# Mutating a nanobody against a YbjN domain-containing protein

The target is a YbjN domain-containing protein from Corynebacterium argentoratense.

Target sequence: MPTNSTNDSAHPDACTPVDAERIRAFTYKLGVTATLNGSTVAYAYPEATFGFSVLDIPQQPQQLVSEAVWSSAVPTQDAPLVLAACNEWNLHNITPALHFIEPGGDHAGYLALRMHRSAIVDAGLSDNQLGAFITTTIELGRRCCAWLETQLPNAINAADVKGQ

Starting nanobody, numbered sequentially along the chain: QVQLQESGGGLVQPGGSLRLSCAASGSISRIYYAGWYRQAPGKQREQVATITDGGTINYADSVKGRFTISRDNAKNTVYLQMNSLKPEDTAVYYCNAVFSTFILFIEQSWGQGTQVTVSS

Co-folded model of the target and the binder:
Amino acid sequence: MPTNSTNDSAHPDACTPVDAERIRAFTYKLGVTATLNGSTVAYAYPEATFGFSVLDIPQQPQQLVSEAVWSSAVPTQDAPLVLAACNEWNLHNITPALHFIEPGGDHAGYLALRMHRSAIVDAGLSDNQLGAFITTTIELGRRCCAWLETQLPNAINAADVKGQ
Amino acid sequence: QVQLQESGGGLVQPGGSLRLSCAASGSISRIYYAGWYRQAPGKQREQVATITDGGTINYADSVKGRFTISRDNAKNTVYLQMNSLKPEDTAVYYCNAVFSTFILFIEQSWGQGTQVTVSS
Repeated sequence: MPTNSTNDSAHPDACTPVDAERIRAFTYKLGVTATLNGSTVAYAYPEATFGFSVLDIPQQPQQLVSEAVWSSAVPTQDAPLVLAACNEWNLHNITPALHFIEPGGDHAGYLALRMHRSAIVDAGLSDNQLGAFITTTIELGRRCCAWLETQLPNAINAADVKGQ
Repeated sequence: QVQLQESGGGLVQPGGSLRLSCAASGSISRIYYAGWYRQAPGKQREQVATITDGGTINYADSVKGRFTISRDNAKNTVYLQMNSLKPEDTAVYYCNAVFSTFILFIEQSWGQGTQVTVSS
């Protein structure tokens, strides 16, 4: 078996630790400017913002976590519809997990829909694995957003919510 | 800014009980981790009890069977039920949490601490 004497550390299938700089490096492949906010790398799309973070918790393996927020907000009176939509999505889709929150404050009277995905990464990821995680997370999240548009007729752009 | 506020500390006799609370203020989306730590005078801060989003719980050996950590996600509050208190439990107790905010920002925060004193 031939010994590979070239610098294989640049090879895309070598597994290395995941960090914010590696995640941010995908901005060029995505064509979307990354925002770095603390340890979270965010990519904004018209229908949702996707955040990626490396999470270190005592006595737990290291995780790569994605959270996303749908760009629309739903009046609280529609909570039964939102609950039903979240249940239906989660019943038929492994990822992303879909849930909602009441943010309060400037968003009082409205619900926000959130998507979540994670992977254990304490052994590192190759660039191909990291890229696949990021791109599929965004692709599937955007499909979830498109589906939500069909389910929640009273949703409005969150930027239009009074109290901001 | 999300703030963590401990409460429930105080003076108690040996064998007594106290319940500590750690409440988070502000727009929190998800609590990934919460823990109670304590520091006695002249000693280093030590981990007492932790709970993760997935429900994994860990206790220091010195408190197993006497202390119970729990959480109320609706109130964004974490509790430490302390039973059968001993003088060696005397310390300032601190809450620590890792959480995400509405704007997708993951933060780690510490509370200001609450004093627990166990003496006759």

All structures and binding effects described here are computed, and however reasonable they look, none has been measured.

## Tyrosine in place of Phe102

What does an added hydroxyl do at this position in the binder's CDR3?

Result: Predicted binding is essentially unchanged. The ring still lies against target Pro103, trading His107 for Ile101, and the backbone hydrogen bond to target Arg114 persists. The starting design remains the template, the best design so far.

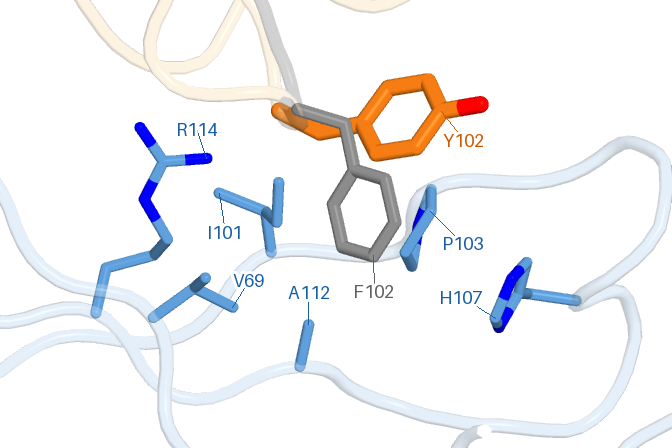
Tyrosine in place of Phe102, with the old side chain gray, the new one orange, and target residues including Ile101, Pro103 and His107 blue. The close-ups each come from a single predicted structure, whose polar contacts are dashed; the text counts only contacts that most of the models share.

## Threonine in place of Ile103, proline in place of Leu104

How does CDR3 respond to two smaller side chains?

Result: The variant outperforms the template in silico and replaces it. Ile103 only grazed the target, whereas Thr103 makes a backbone hydrogen bond to target Arg114. Pro104 keeps leucine's contacts with target Thr49 and Val69 and adds Gly51, but gives up Glu67, Ala68 and a backbone bond to Thr40. Proline may stiffen the loop helpfully, though neither mutation is tested alone.

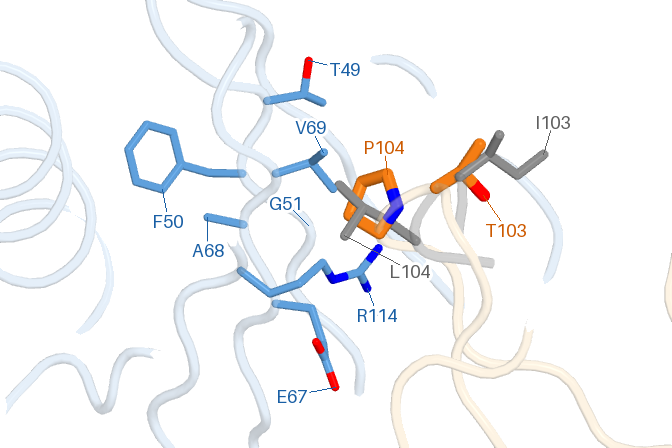
Threonine in place of Ile103 and proline in place of Leu104, near target Thr49, Gly51, Val69 and Arg114.

## Lysine in place of Tyr32

Can a flexible, positive side chain stand in for a ring in CDR1?

Result: This mutation is predicted to weaken binding greatly and is dropped. Tyr32 rests against target Leu55, Val65, Glu67 and His116, hydrogen bonding to the last two. With lysine, the complex cannot be modelled reliably, which suggests that charge is no substitute for a broad ring with a polar tip.

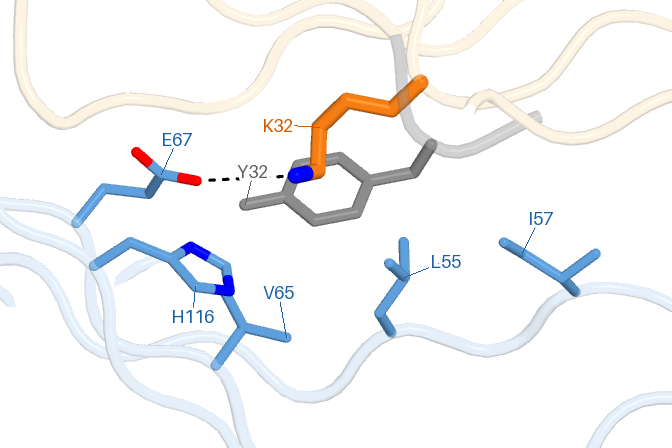
Lysine in place of Tyr32, with target Leu55, Val65, Glu67 and His116.

## Serine in place of Thr52

What follows from removing one methyl group in CDR2?

Result: The variant is inferior by the score, so threonine stays. Thr52 sits against target Gln60, which serine hardly reaches. The methyl probably supplies useful packing.

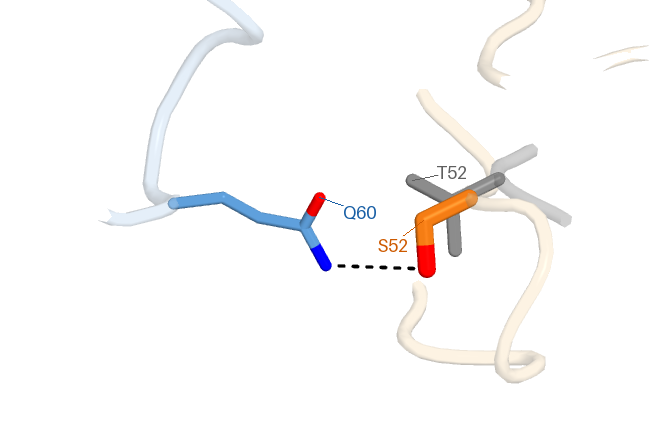
Serine in place of Thr52, beside target Gln60.

## Tyrosine in place of Phe102, valine in place of Phe105

What happens when both CDR3 phenylalanines change together?

Result: The pair is computed to be favorable and enters the template. Tyr102 keeps its hold on target Pro103 and Arg114 and adds Val69, His107 and Ala112. Val105 retains target Asn37 but loses Thr40, and binder Thr103 loses its backbone bond. Tyrosine alone was neutral on an earlier template, so the gain could come from valine or from the combination.

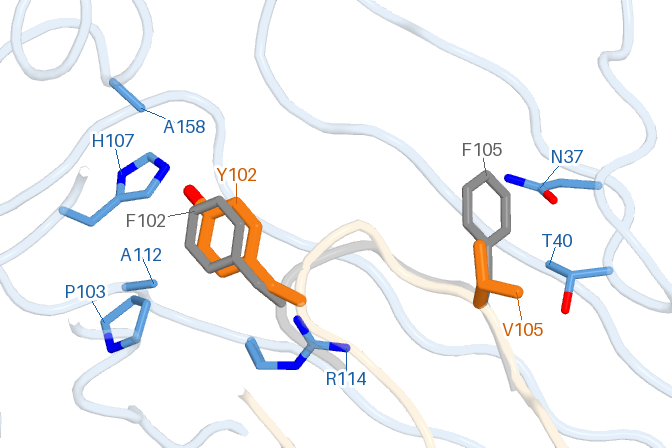
Tyrosine in place of Phe102 and valine in place of Phe105, with target Asn37, Pro103, His107 and Ala112.

## Tyrosine in place of Ser29, arginine in place of Ser100

How does the design fare with two serines enlarged, in CDR1 and CDR3?

Result: It underperforms by a wide margin in silico, and both mutations are discarded. Tyr29 trades a hydrogen bond to target Arg114 for one to His99. Arg100 turns serine's hydrogen bond with target Glu67 into a salt bridge, but binder Tyr32 stops packing on Glu67 and binder Arg30 leaves target His116. The added bulk may displace these neighbors, outweighing the charge pair.

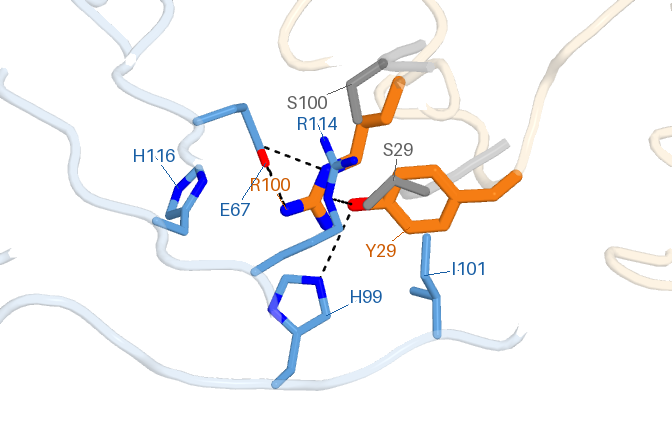
Tyrosine in place of Ser29 and arginine in place of Ser100, with target Glu67, His99 and Arg114.

## Lysine in place of Ser100, tyrosine in place of Thr103

What do a positive charge and an extra ring bring to CDR3?

Result: Binding is predicted to weaken sharply, so the template stands. Ser100 bonds to target Glu67, while Thr103 only brushes Thr49, Val69 and Arg114. The variant yields no dependable structure of the complex. Both large setbacks involving position 100 put a long, positive side chain there, hinting at limited room, but each includes a second mutation.

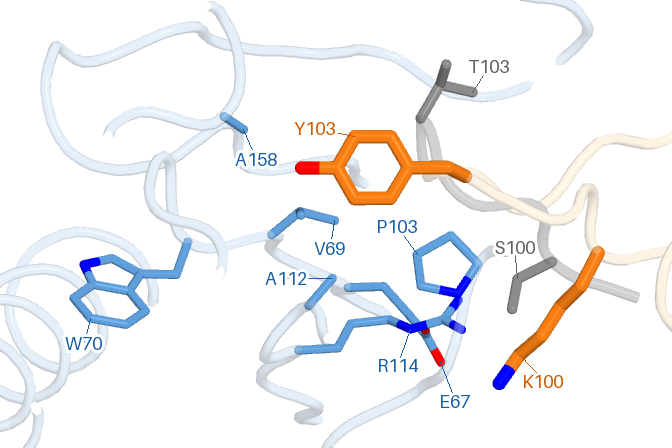
Lysine in place of Ser100 and tyrosine in place of Thr103, with target Glu67, Val69 and Arg114.

## Methionine in place of Ser29

How does a flexible, nonpolar side chain suit this CDR1 position?

Result: Methionine is predicted to strengthen binding and is carried forward. It gives up serine's hydrogen bond to target Arg114 but still lies against that residue, and now reaches target Ile101 and Pro103. Covering this nonpolar patch appears to be worth more than the lost bond.

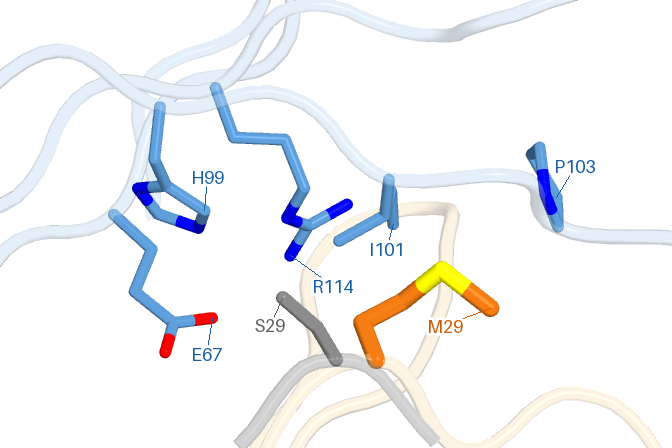
Methionine in place of Ser29, with target Ile101, Pro103 and Arg114.

## Arginine in place of Asn58

What is the effect of a positive charge at the end of CDR2?

Result: The variant is level with the template by the score and is not adopted. Both side chains touch target Gln59, and arginine finds no additional partner.

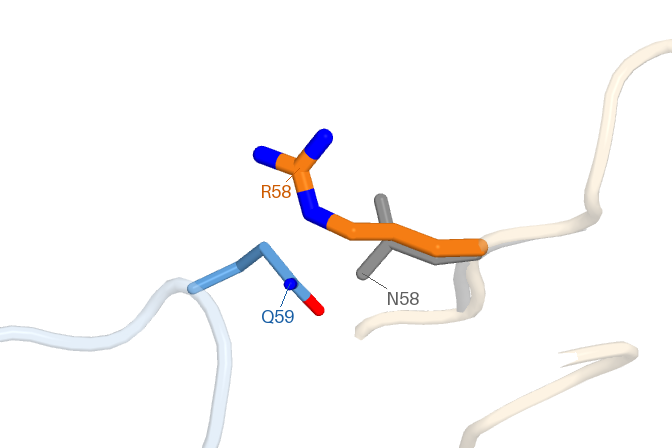
Arginine in place of Asn58, beside target Gln59.

## Valine in place of Ile28, arginine in place of Asn58

What if that arginine is paired with a shorter side chain in CDR1?

Result: The pair is computed to be neutral, leaving the template as it is. Neither residue at binder position 28 contacts the target consistently, and Arg58 again meets only target Gln59.

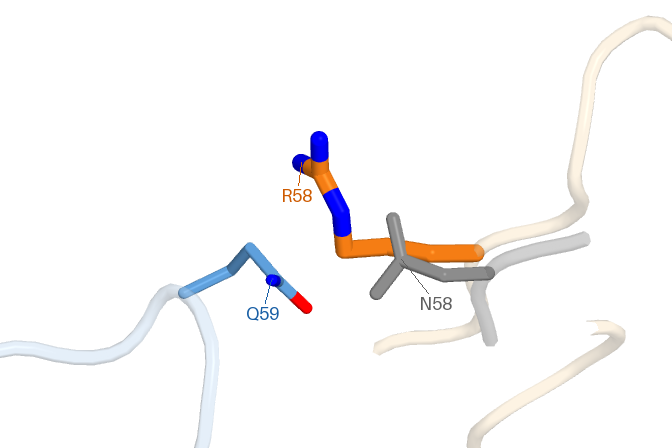
Arginine in place of Asn58, beside target Gln59.

## Valine in place of Ile28

And how does the valine behave by itself?

Result: Predicted binding holds steady, and isoleucine stays. Valine just skims target Ile101, so this position seems peripheral to the interface.

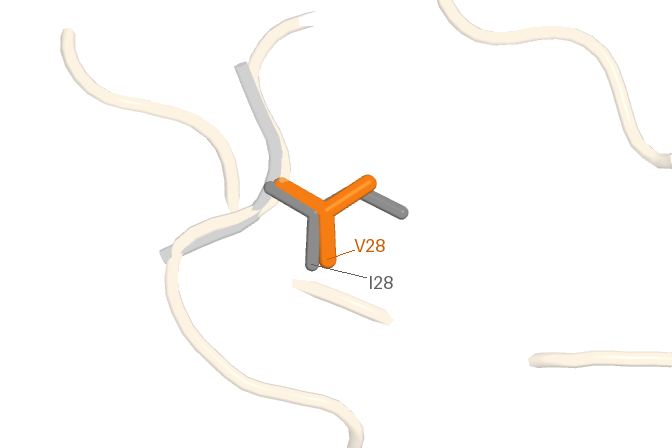
Valine in place of Ile28, with no target residue close enough to draw.

## Tryptophan in place of Thr101

What does the largest side chain do at this point in CDR3?

Result: The mutation is computed to be unfavorable and is set aside. Both residues bond to target Arg114 through the backbone, and the new ring finds no target partner. Binder Pro104 and Ile106 even gain packing, so the contacts do not explain the decline.

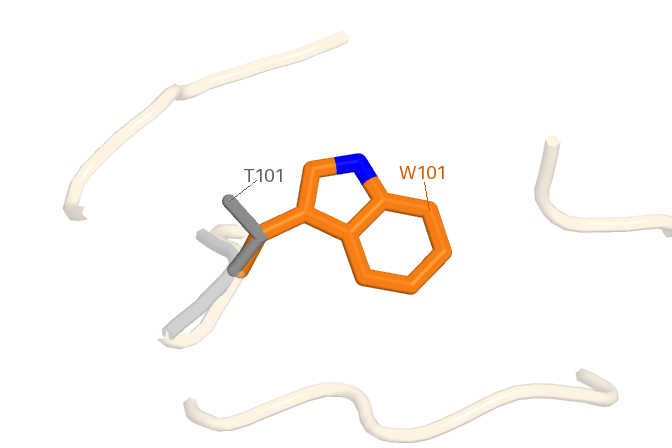
Tryptophan in place of Thr101, with no target residue close enough to draw.

## Valine in place of Ile28, leucine in place of Ile31

How do two conservative CDR1 mutations combine?

Result: The variant matches the template in silico without replacing it. Val28 again only skims target Ile101, and position 31 makes no lasting target contact with either side chain.

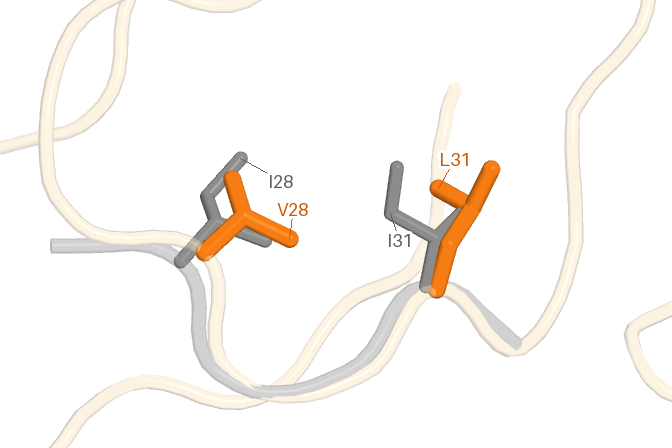
Valine in place of Ile28 and leucine in place of Ile31, with no target residue close enough to draw.

## Phenylalanine in place of Tyr102, leucine in place of Pro104

What happens when two CDR3 positions return to their starting residues?

Result: The variant is far inferior by the score and is rejected. Leu104 regains the backbone bond to target Thr40, but binder residues 101 and 102 both lose theirs to target Arg114. Phe102 also leaves target Val69 and His107, and binder Arg30 comes close to the like-charged Arg114. The loop seems to sit differently, though neither mutation can be singled out.

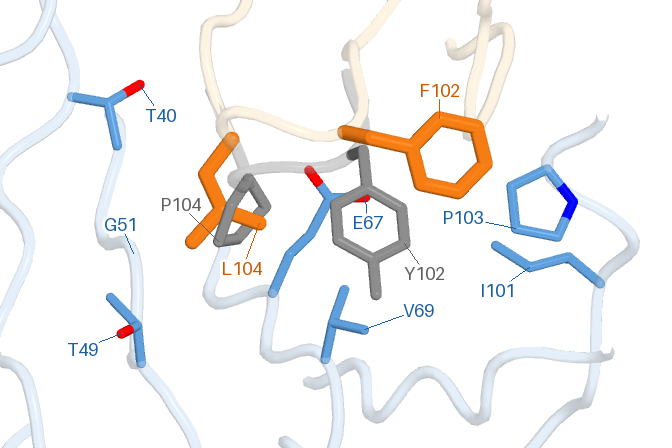
Phenylalanine in place of Tyr102 and leucine in place of Pro104, with target Thr40, Thr49, Val69 and Pro103.

## Glutamine in place of Ile106

How does a polar side chain compare with a branched, nonpolar one in CDR3?

Result: Glutamine is computed to be strongly unfavorable, and isoleucine is kept. The backbone bond to target Thr40 and packing on Ser53 survive. Glutamine trades target Val65 for Leu55 and adds a hydrogen bond to the Val54 backbone. However, binder Tyr32 loses target His116, and binder Arg30 approaches target Arg114. Isoleucine's nonpolar fit may help hold CDR1 in position as well.

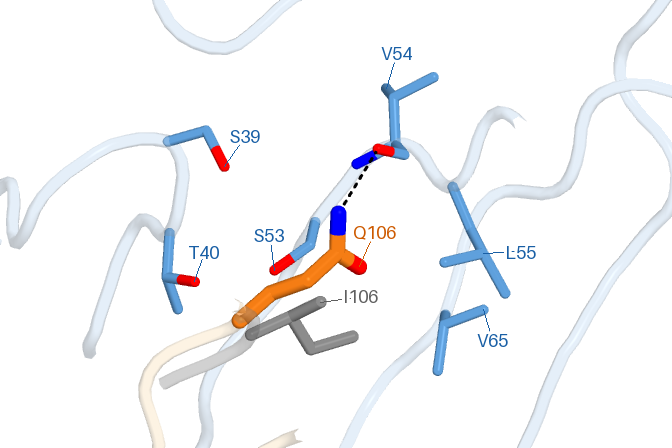
Glutamine in place of Ile106, with target Thr40, Ser53, Val54, Leu55 and Val65.

## Tyrosine in place of Met29, glutamate in place of Tyr102

What comes of adding a ring to CDR1 while exchanging one in CDR3 for an acid?

Result: This variant underperforms in silico and is not kept. Tyr29 gains target Glu67 and a hydrogen bond to His99 but loses Pro103. Glu102 preserves the backbone bond to target Arg114, yet forms no salt bridge and gives up the ring's packing on Val69, Pro103 and His107. The lost nonpolar contact is a plausible cause.

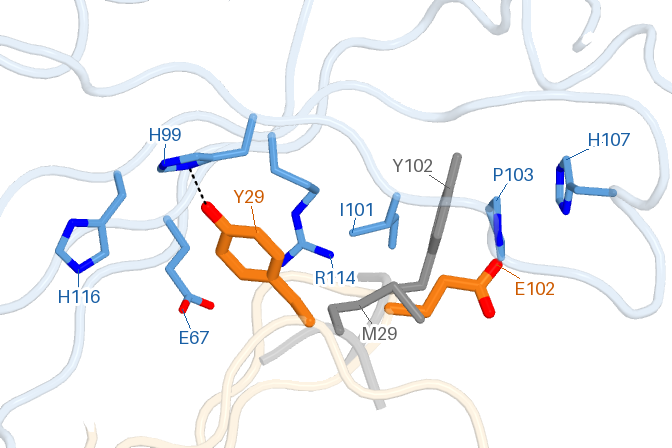
Tyrosine in place of Met29 and glutamate in place of Tyr102, with target His99, Pro103, His107 and Arg114.

## The resulting design

The best design overall carries Met29, Tyr102, Thr103, Pro104 and Val105. It is far superior to the starting nanobody by the score, and its interface is predicted with confidence.

Final sequence: QVQLQESGGGLVQPGGSLRLSCAASGSIMRIYYAGWYRQAPGKQREQVATITDGGTINYADSVKGRFTISRDNAKNTVYLQMNSLKPEDTAVYYCNAVFSTYTPVIEQSWGQGTQVTVSS

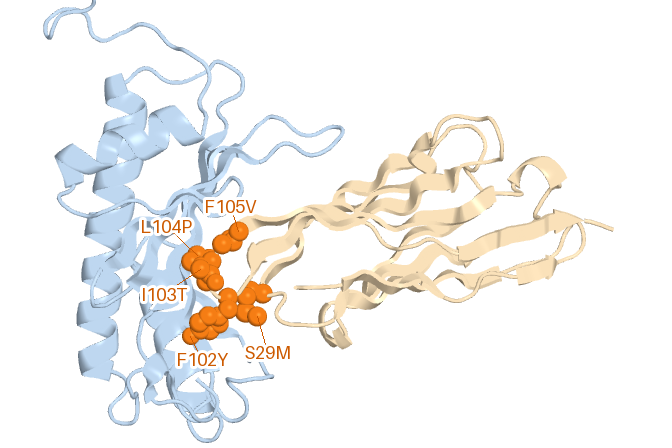
The whole final complex, with the target pale blue, the binder pale orange, and side chains that differ from the start as orange spheres.

## What this target wants from a binder

The predictions favor a binder that covers the target's strands with nonpolar side chains and a few well-placed hydrogen bonds. Binder Tyr32 is central, lying over target Leu55 and Val65 while bonding to Glu67 and His116. Binder Met29 and an aromatic ring at 102 share the patch around target Pro103, and binder Ile106 fits against target Ser53 and Val65.

In CDR3, they favor backbone hydrogen bonds from positions 101 and 102 to target Arg114 and from 106 to target Thr40. Compact residues accompany these: Ser100 bonding to target Glu67, Thr101, and the jointly introduced Thr103 and Pro104, followed by Val105. In CDR2, threonine is preferred to serine beside target Gln60, while binder positions 28, 31 and 58 tolerate the mutations tried.

The predictions disfavor lysine at binder position 32, tryptophan at 101 and glutamine at 106. Long, positive side chains at 100, tyrosine at 29 or 103 and glutamate at 102 also look risky, though they appear only in paired mutations. A new salt bridge or hydrogen bond is no guarantee of a predicted gain, especially when nearby packing is lost.